Substitutions in a minibinder against bacterial glutathione S-transferase

An arginine, with its long side chain and charged tip, sits on a helix at one end of this site on bacterial glutathione S-transferase. Beyond it run a largely nonpolar strand and a proline-containing loop. A 74-residue minibinder pairs its third strand with the target's strand and rests its first helix against the loop. All structures and outcomes here are model predictions, so experiments might show different effects on binding.

Target sequence: MRTIYKICPDSAWRQAERDGVFRGSADDVRDGFIHFSTATQVEGTARKHFVGQTGLLLIAIDADGLGEALRWEISRGGEPFPHLYGELDLRHVTAVLDMPARADGYHDIPELAP

Starting binder: MNPPVQTIEEAIELVNMIKKNGYTHVTFVLVKGDEIKEYEAEMNEESLKKELKKIIESVKDGWQIVLLYFKKEQ

A model of the two together, with the target as the first chain:
Amino acid sequence: MRTIYKICPDSAWRQAERDGVFRGSADDVRDGFIHFSTATQVEGTARKHFVGQTGLLLIAIDADGLGEALRWEISRGGEPFPHLYGELDLRHVTAVLDMPARADGYHDIPELAP
Amino acid sequence: MNPPVQTIEEAIELVNMIKKNGYTHVTFVLVKGDEIKEYEAEMNEESLKKELKKIIESVKDGWQIVLLYFKKEQ
Repeated sequence: MRTIYKICPDSAWRQAERDGVFRGSADDVRDGFIHFSTATQVEGTARKHFVGQTGLLLIAIDADGLGEALRWEISRGGEPFPHLYGELDLRHVTAVLDMPARADGYHDIPELAP
Repeated sequence: MNPPVQTIEEAIELVNMIKKNGYTHVTFVLVKGDEIKEYEAEMNEESLKKELKKIIESVKDGWQIVLLYFKKEQ
């Protein structure tokens, strides 16, 4: 099983739970695909985009179940990122983890399976 | 809609990986047909062993593990 991750505000996740699908953040909708992170990419994503935000969750997803809609696209920098062209059906979610903010605005991120 | 299914072994492996990271509680969400139930354990050996025993019996009775929630208290 290959696991990929999404950092998500609690309120957006509660809406996804009501809907049975996660449709993406505003940025995801604007870009046309849902941005995910690998285990090693999560900390960088949090530091770049989420500093100082509270009420965040780390959502673990089984990438093997997403099929052809999941594409691994290299950005300028040479590292591929997982992008989902479509909605995330919550049946592919395997875990939800609290991702609390620290006093310095960075987040407690666990050691994650690659 | 068919919920995702995790094996007991996959769930235990995830719990063991996460156990080292300061999480205080884990909730296992199980489904059987239209029914949903949850088991919550503290992230210590005694509590986990107790709840996993119940979860194993539930899986034998046709319940499926579909989600784990990990919480950090404080």

Every substitution is in the binder. Each design is made from, and compared with, the working design, meaning the best so far.

1. Problem: In the binder's third strand, L67 lies against target V93, T94 and A95, while Y69 touches target V96 and hydrogen-bonds to target E17. What does L67H+Y69M do? Solution: The modelled interaction gets much weaker. H67 loses target A95, M69 loses the hydrogen bond and only grazes V96, and binder K72 drops its salt bridge to target D108. Poorer packing along the strand is a plausible cause, though either substitution could be responsible.

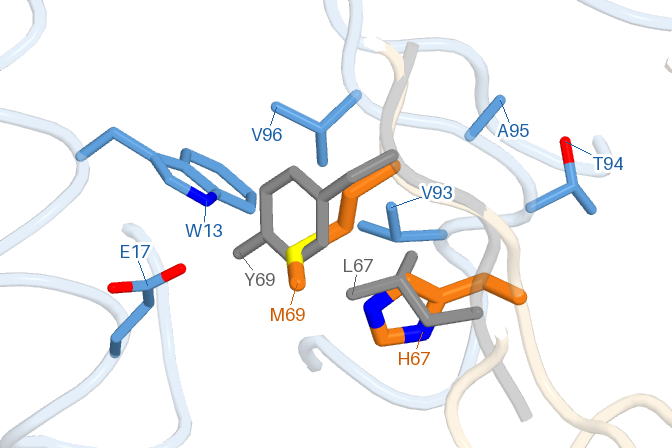
L67H+Y69M near target E17 and V93 to V96, with old side chains gray, new ones orange and target residues blue. Throughout, dashed lines are the polar contacts of just the one model drawn; some don't hold up in repeat predictions, and the text doesn't count them.

2. Problem: On the binder's first helix, M17 touches target L112 and A113, while N21 meets target P110 and hydrogen-bonds to the E111 backbone. Binder F70 pairs with the backbone of target V96 and D98 and rests on L97. How does M17K+N21R+F70Y fare? Solution: Predicted binding is far weaker. The binder has no reliable placement, so new contacts cannot be read. Added charge and polarity may suit this nonpolar patch poorly.

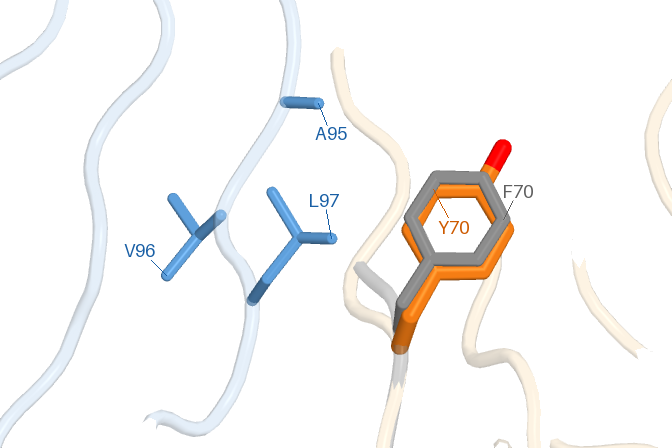
F70Y beside target A95, V96 and L97.

3. Problem: P3, in the binder's opening loop, brushes target R91, and binder L68 makes backbone hydrogen bonds with target T94 and V96. What follows from P3Q+L68V? Solution: The modelled interaction weakens sharply, leaving no dependable pose. Valine can make the same backbone bonds as leucine, so the old contacts do not explain the loss.

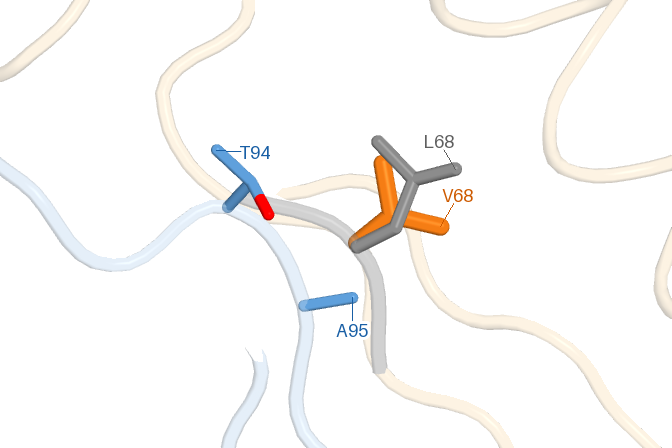
L68V beside target T94 and A95.

4. Problem: Binder N2 grazes target R91, and the ring of binder F70 covers target L97. What happens with N2G+F70N? Solution: A much weaker interaction is predicted, and the binder's position becomes uncertain. Small, polar asparagine is probably a poor replacement for a ring against leucine, although the flexible glycine may also contribute.

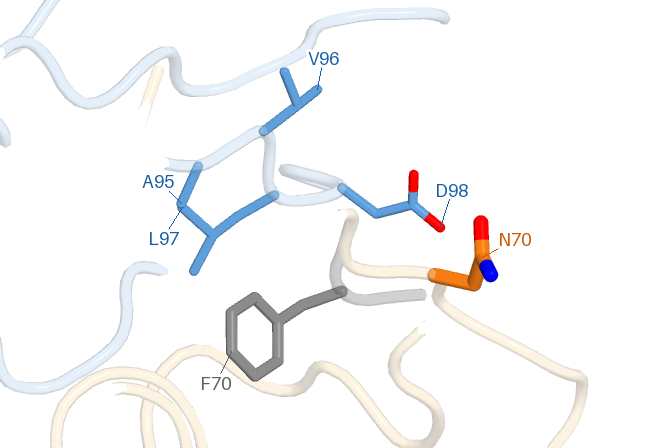
F70N, laid onto the earlier design's pose, with target A95 to D98.

5. Problem: I18, on the binder's first helix, nestles against target L97 and P110. What is the effect of I18K? Solution: The computed interaction gets far weaker. K18 keeps L97 and hydrogen-bonds to the target E111 backbone, but leaves P110. Binder M17 also loses target L112, and binder K72 its bridge to target D108. One hydrogen bond apparently cannot repay the cost of putting a charge among nonpolar side chains.

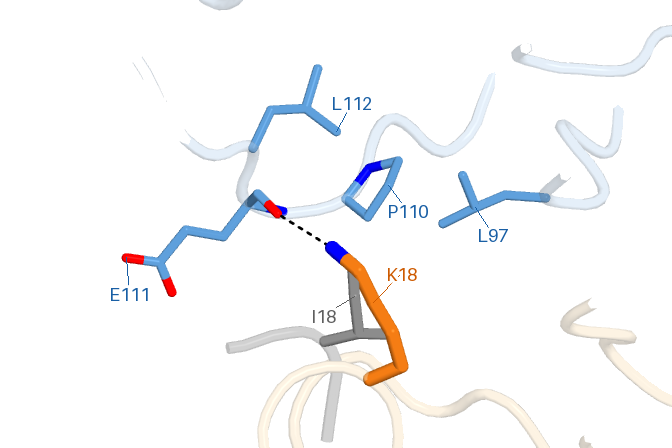
I18K with target L97, P110, E111 and L112.

6. Problem: Binder Y69 touches target V96 and hydrogen-bonds to target E17. How does Y69R compare? Solution: The modelled interaction gets stronger, and this becomes the working design. R69 trades the tyrosine's contacts for a salt bridge with E17, while binder P3 settles against target R91. Pairing opposite charges probably accounts for the gain.

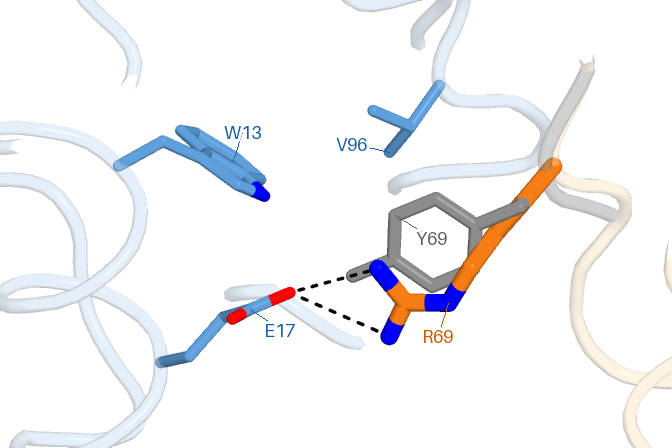
Y69R with target W13, E17 and V96.

7. Problem: Binder M1 skims target R91 and H92, and binder P3 rests on R91. What does M1Q+P3Y bring? Solution: Predicted binding drops steeply, with no trustworthy pose. Replacing compact, rigid proline with a large aromatic residue may disturb the loop, but this pair does not separate the two substitutions.

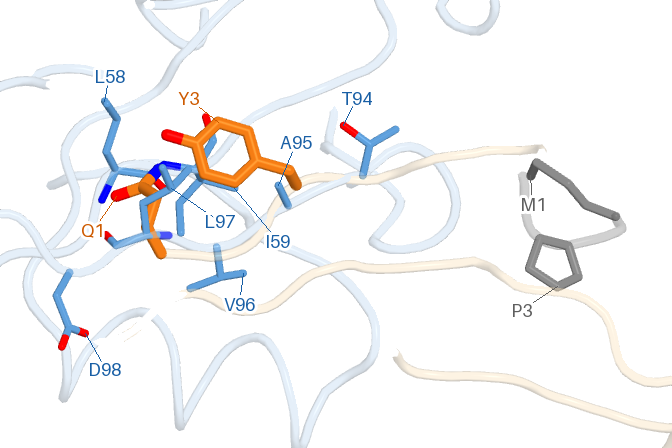
M1Q+P3Y, laid onto the earlier design's pose, with target L58, I59 and T94 to D98.

8. Problem: Binder P4 touches target R91 and H92, and binder R69 pairs with target E17. Binder K72, just past the third strand, meets target D98 through a backbone hydrogen bond, P100 by packing and D108 by a salt bridge. What comes of P4W+R69N+K72H? Solution: The modelled interaction becomes much weaker. W4 keeps only R91, which binder P3 loses, and N69 merely grazes target V96. H72 adds packing and a hydrogen bond at D98, but both salt bridges disappear, which may outweigh those additions.

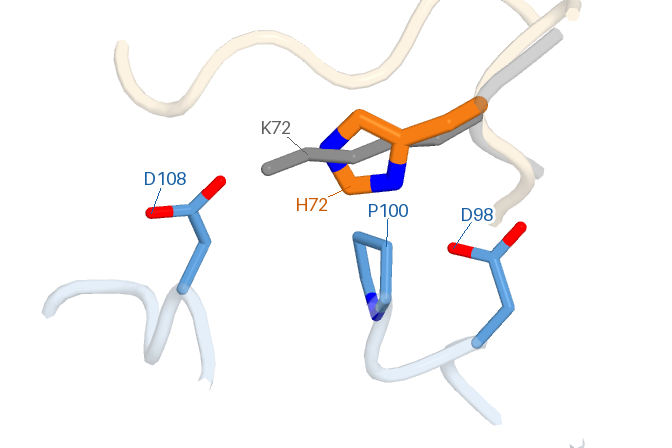
K72H with target D98, P100 and D108.

9. Problem: Binder M1 skims target R91 and H92. In the binder's first helix, I8 has no lasting target contact and I18 now touches only target L97. How does M1Q+I8V+I18M perform? Solution: The computed interaction strengthens, and all three substitutions are carried forward. Q1 makes a backbone hydrogen bond to R91, V8 stays off the target, and M18 spans target L97 and P110, though binder P4 loses R91. Flexible, uncharged methionine plausibly fits where lysine does not, but its share of the gain is unknown.

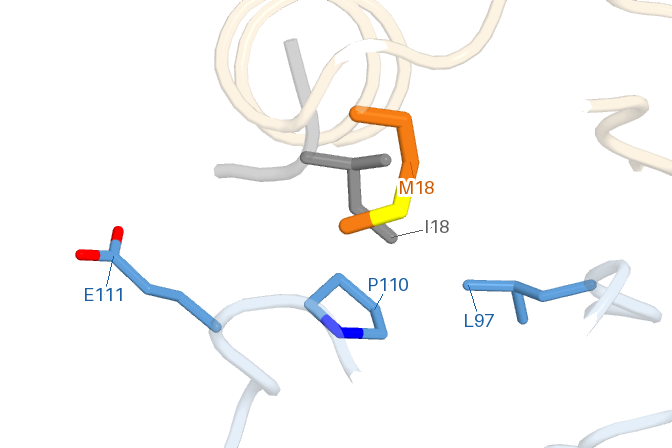
I18M with target L97, P110 and E111.

10. Problem: Binder P3 still lies against target R91. What does P3Y do alone? Solution: Modelled binding is far weaker, and no clear pose emerges. Tyrosine here may therefore be enough to explain design 7, perhaps because this version of the loop cannot accommodate the ring.

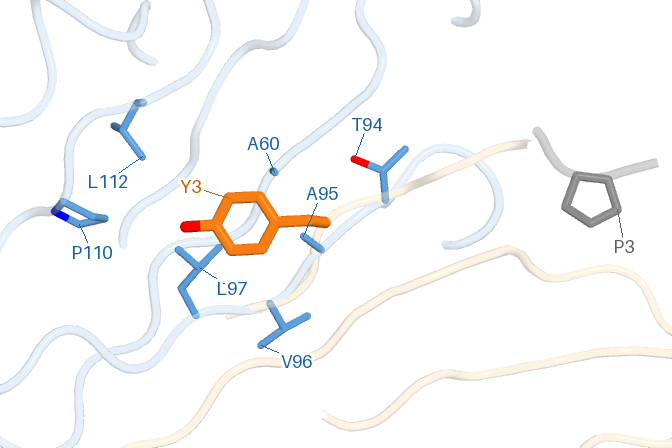
P3Y, laid onto the earlier design's pose, with target A60, T94 to L97, P110 and L112.

11. Problem: Binder P3 touches target R91, and binder P4 touches target H92. What results from P3R+P4A? Solution: The predicted interaction gets stronger, and both substitutions enter the working design. R3 and A4 keep those contacts, and A4 adds a backbone-to-backbone hydrogen bond with R91. Alanine has the amide hydrogen that proline lacks, a likely source of the gain, although R3 may also help.

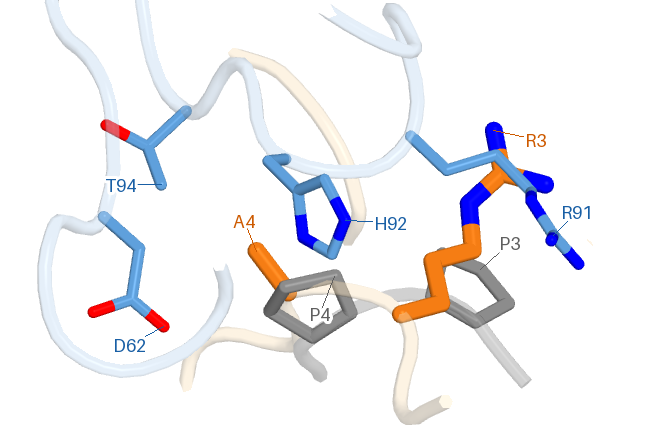
P3R+P4A with target D62, R91, H92 and T94.

12. Problem: Binder R3 rests on target R91, Q6 in the same loop hydrogen-bonds to the target T94 backbone, and binder E13, in the first helix, has no steady target partner. Where does R3P+Q6F+E13A lead? Solution: It leads to a much weaker modelled interaction. P3 keeps R91, F6 leans on T94 and A13 remains off the target, while binder A4 loses target H92. The restored proline or the bulky ring may shift the loop.

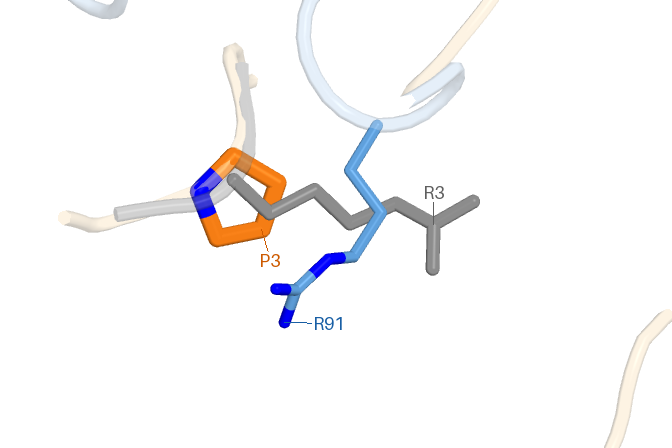
R3P beside target R91.

13. Problem: Along the binder's first helix, L14 grazes target A95, M17 touches target L112, and N21 meets target P110 and the E111 backbone. How does L14F+M17F+N21R turn out? Solution: The computed interaction weakens greatly. F14 packs against A95, F17 moves from L112 to E111, and R21 keeps the asparagine's contacts while adding a salt bridge to E111. These contacts do not readily explain the drop; three larger side chains may crowd the helix face.

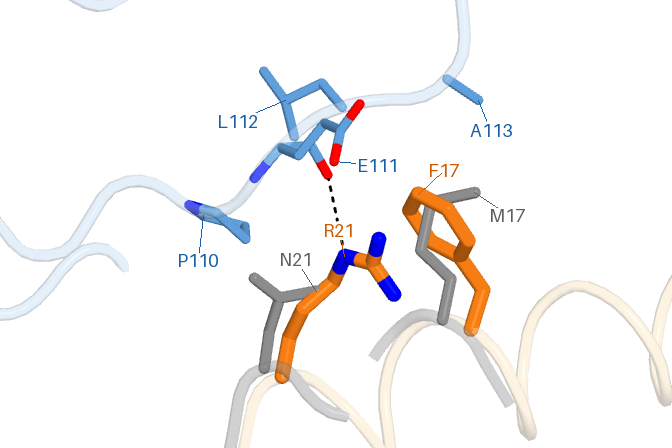
M17F+N21R with target P110 to A113.

14. Problem: Binder Q1 now only brushes target R91, while binder A4 bonds to that residue's backbone and touches target H92. What changes with Q1R+A4V? Solution: Predicted strength stays about the same, so the working design stands. R1 makes a backbone hydrogen bond to R91, and V4 keeps the alanine's contacts while reaching target D62 and T94. Extra contact with these polar residues seems to offer little.

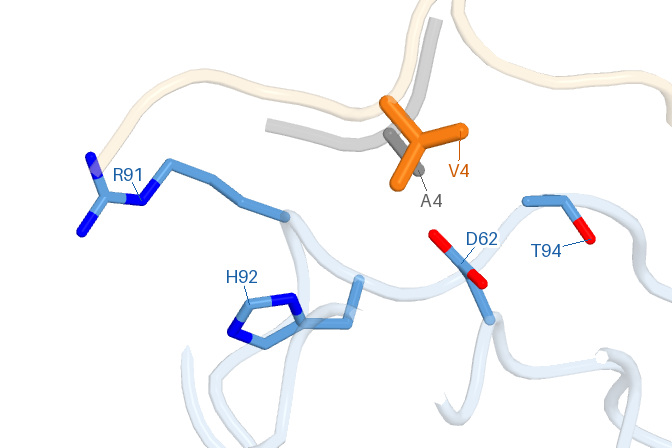
A4V with target D62, R91, H92 and T94.

15. Problem: Binder L68 pairs with the backbone of target T94 and V96. Binder R69 by now just skims target V96, without its earlier salt bridge. What does L68W+R69I do? Solution: The modelled interaction is far weaker, with no settled placement. Tryptophan's bulk may distort the pairing strand, or losing the arginine may matter; the two cannot be told apart.

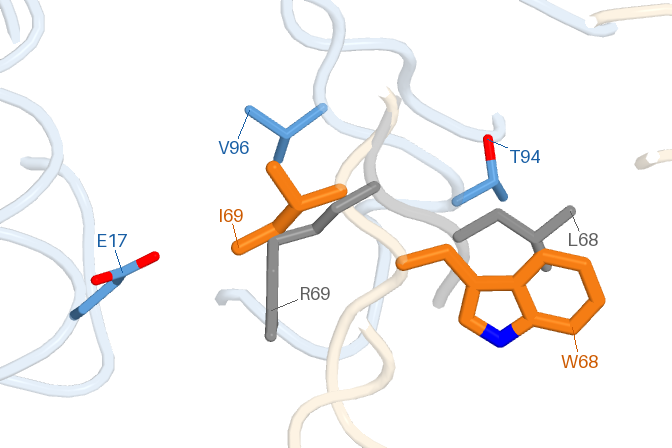
L68W+R69I with target E17, T94 and V96.

16. Problem: Binder Q6 hydrogen-bonds to the target T94 backbone, and E10, on the binder's first helix, makes no consistent target contact. What is the outcome of Q6L+E10Q? Solution: A stronger interaction is predicted, and both substitutions are kept. L6 lies against T94, and Q10 lightly touches the target's M1. Leucine's packing may more than replace the hydrogen bond, or removing the glutamate's charge may help.

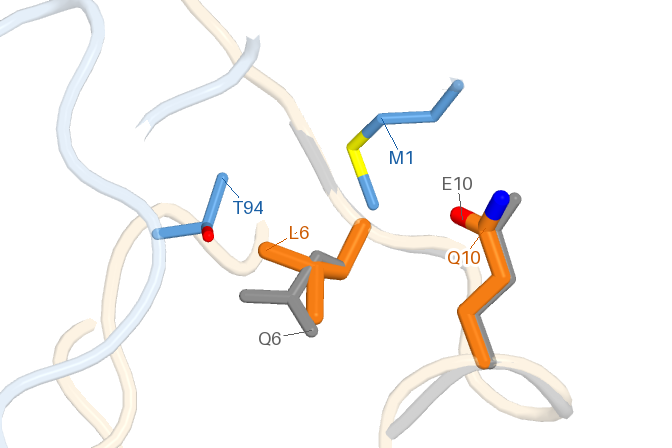
Q6L+E10Q with target M1 and T94.

17. Problem: Binder R3 lies against target R91. How does R3Y compare? Solution: The modelled interaction is essentially unchanged, and R3 stays. Y3 also rests on R91, suggesting that this contact needs no charge. Unlike in designs 7 and 10, tyrosine is tolerated, possibly because its neighbour is now alanine rather than proline.

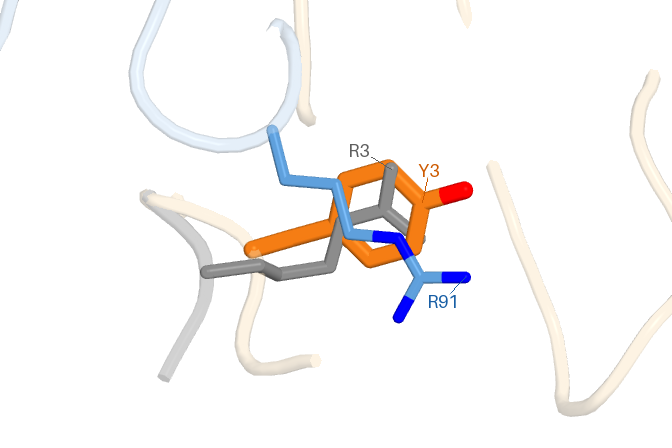
R3Y beside target R91.

18. Problem: Binder A4 bonds to the backbone of target R91 and touches target H92. What follows from A4M? Solution: The computed interaction gets weaker, so alanine remains. M4 keeps the backbone bond and reaches target M1, D62 and T94, but loses H92. Its long side chain probably fits this spot less well than a compact one.

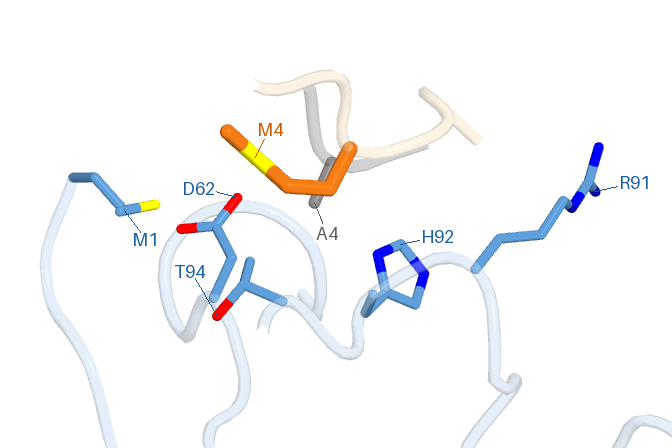
A4M with target M1, D62, R91, H92 and T94.

The best overall is design 16, which carries M1Q+P3R+P4A+Q6L+I8V+E10Q+I18M+Y69R. Its modelled interaction is much stronger than the starting binder's, and its interface is predicted with confidence.

Final binder: QNRAVLTVEQAIELVNMMKKNGYTHVTFVLVKGDEIKEYEAEMNEESLKKELKKIIESVKDGWQIVLLRFKKEQ

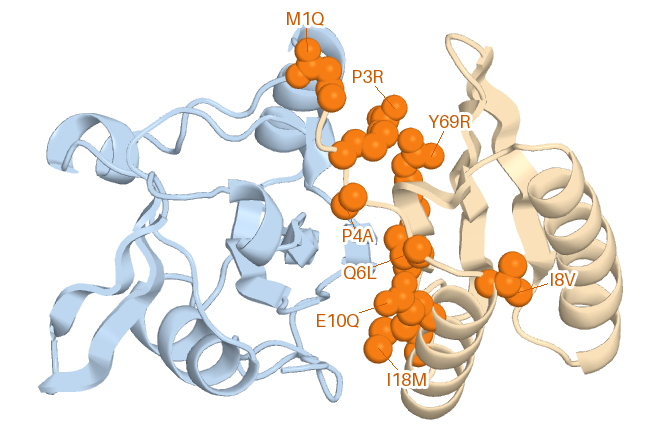
The whole final complex, with the target pale blue, the binder pale orange and side chains that differ from the start as orange spheres.

The predictions favor a binder whose L68 and F70 pair by backbone with target T94, V96 and D98, with nonpolar L67 and F70 side chains covering that strand. Uncharged M17, M18, N21 and Y23 together cover target L97, P110 and L112, while binder N21 hydrogen-bonds to target E111, and binder Y23 and K72 to target D98. Arginine is favored over tyrosine at binder position 69, although its salt bridge does not persist. In the binder's opening loop, position 4 does best with a small residue able to bond to the target R91 backbone, position 3 then accepts arginine or tyrosine, and leucine at position 6 suits target T94.

The predictions disfavor lysine at binder position 18, methionine at position 4, and tyrosine at position 3 while proline follows it. Less certainly, because the substitutions come in groups, they also disfavor polar residues at positions 67 and 70, replacing L68, and loading the first helix with larger side chains.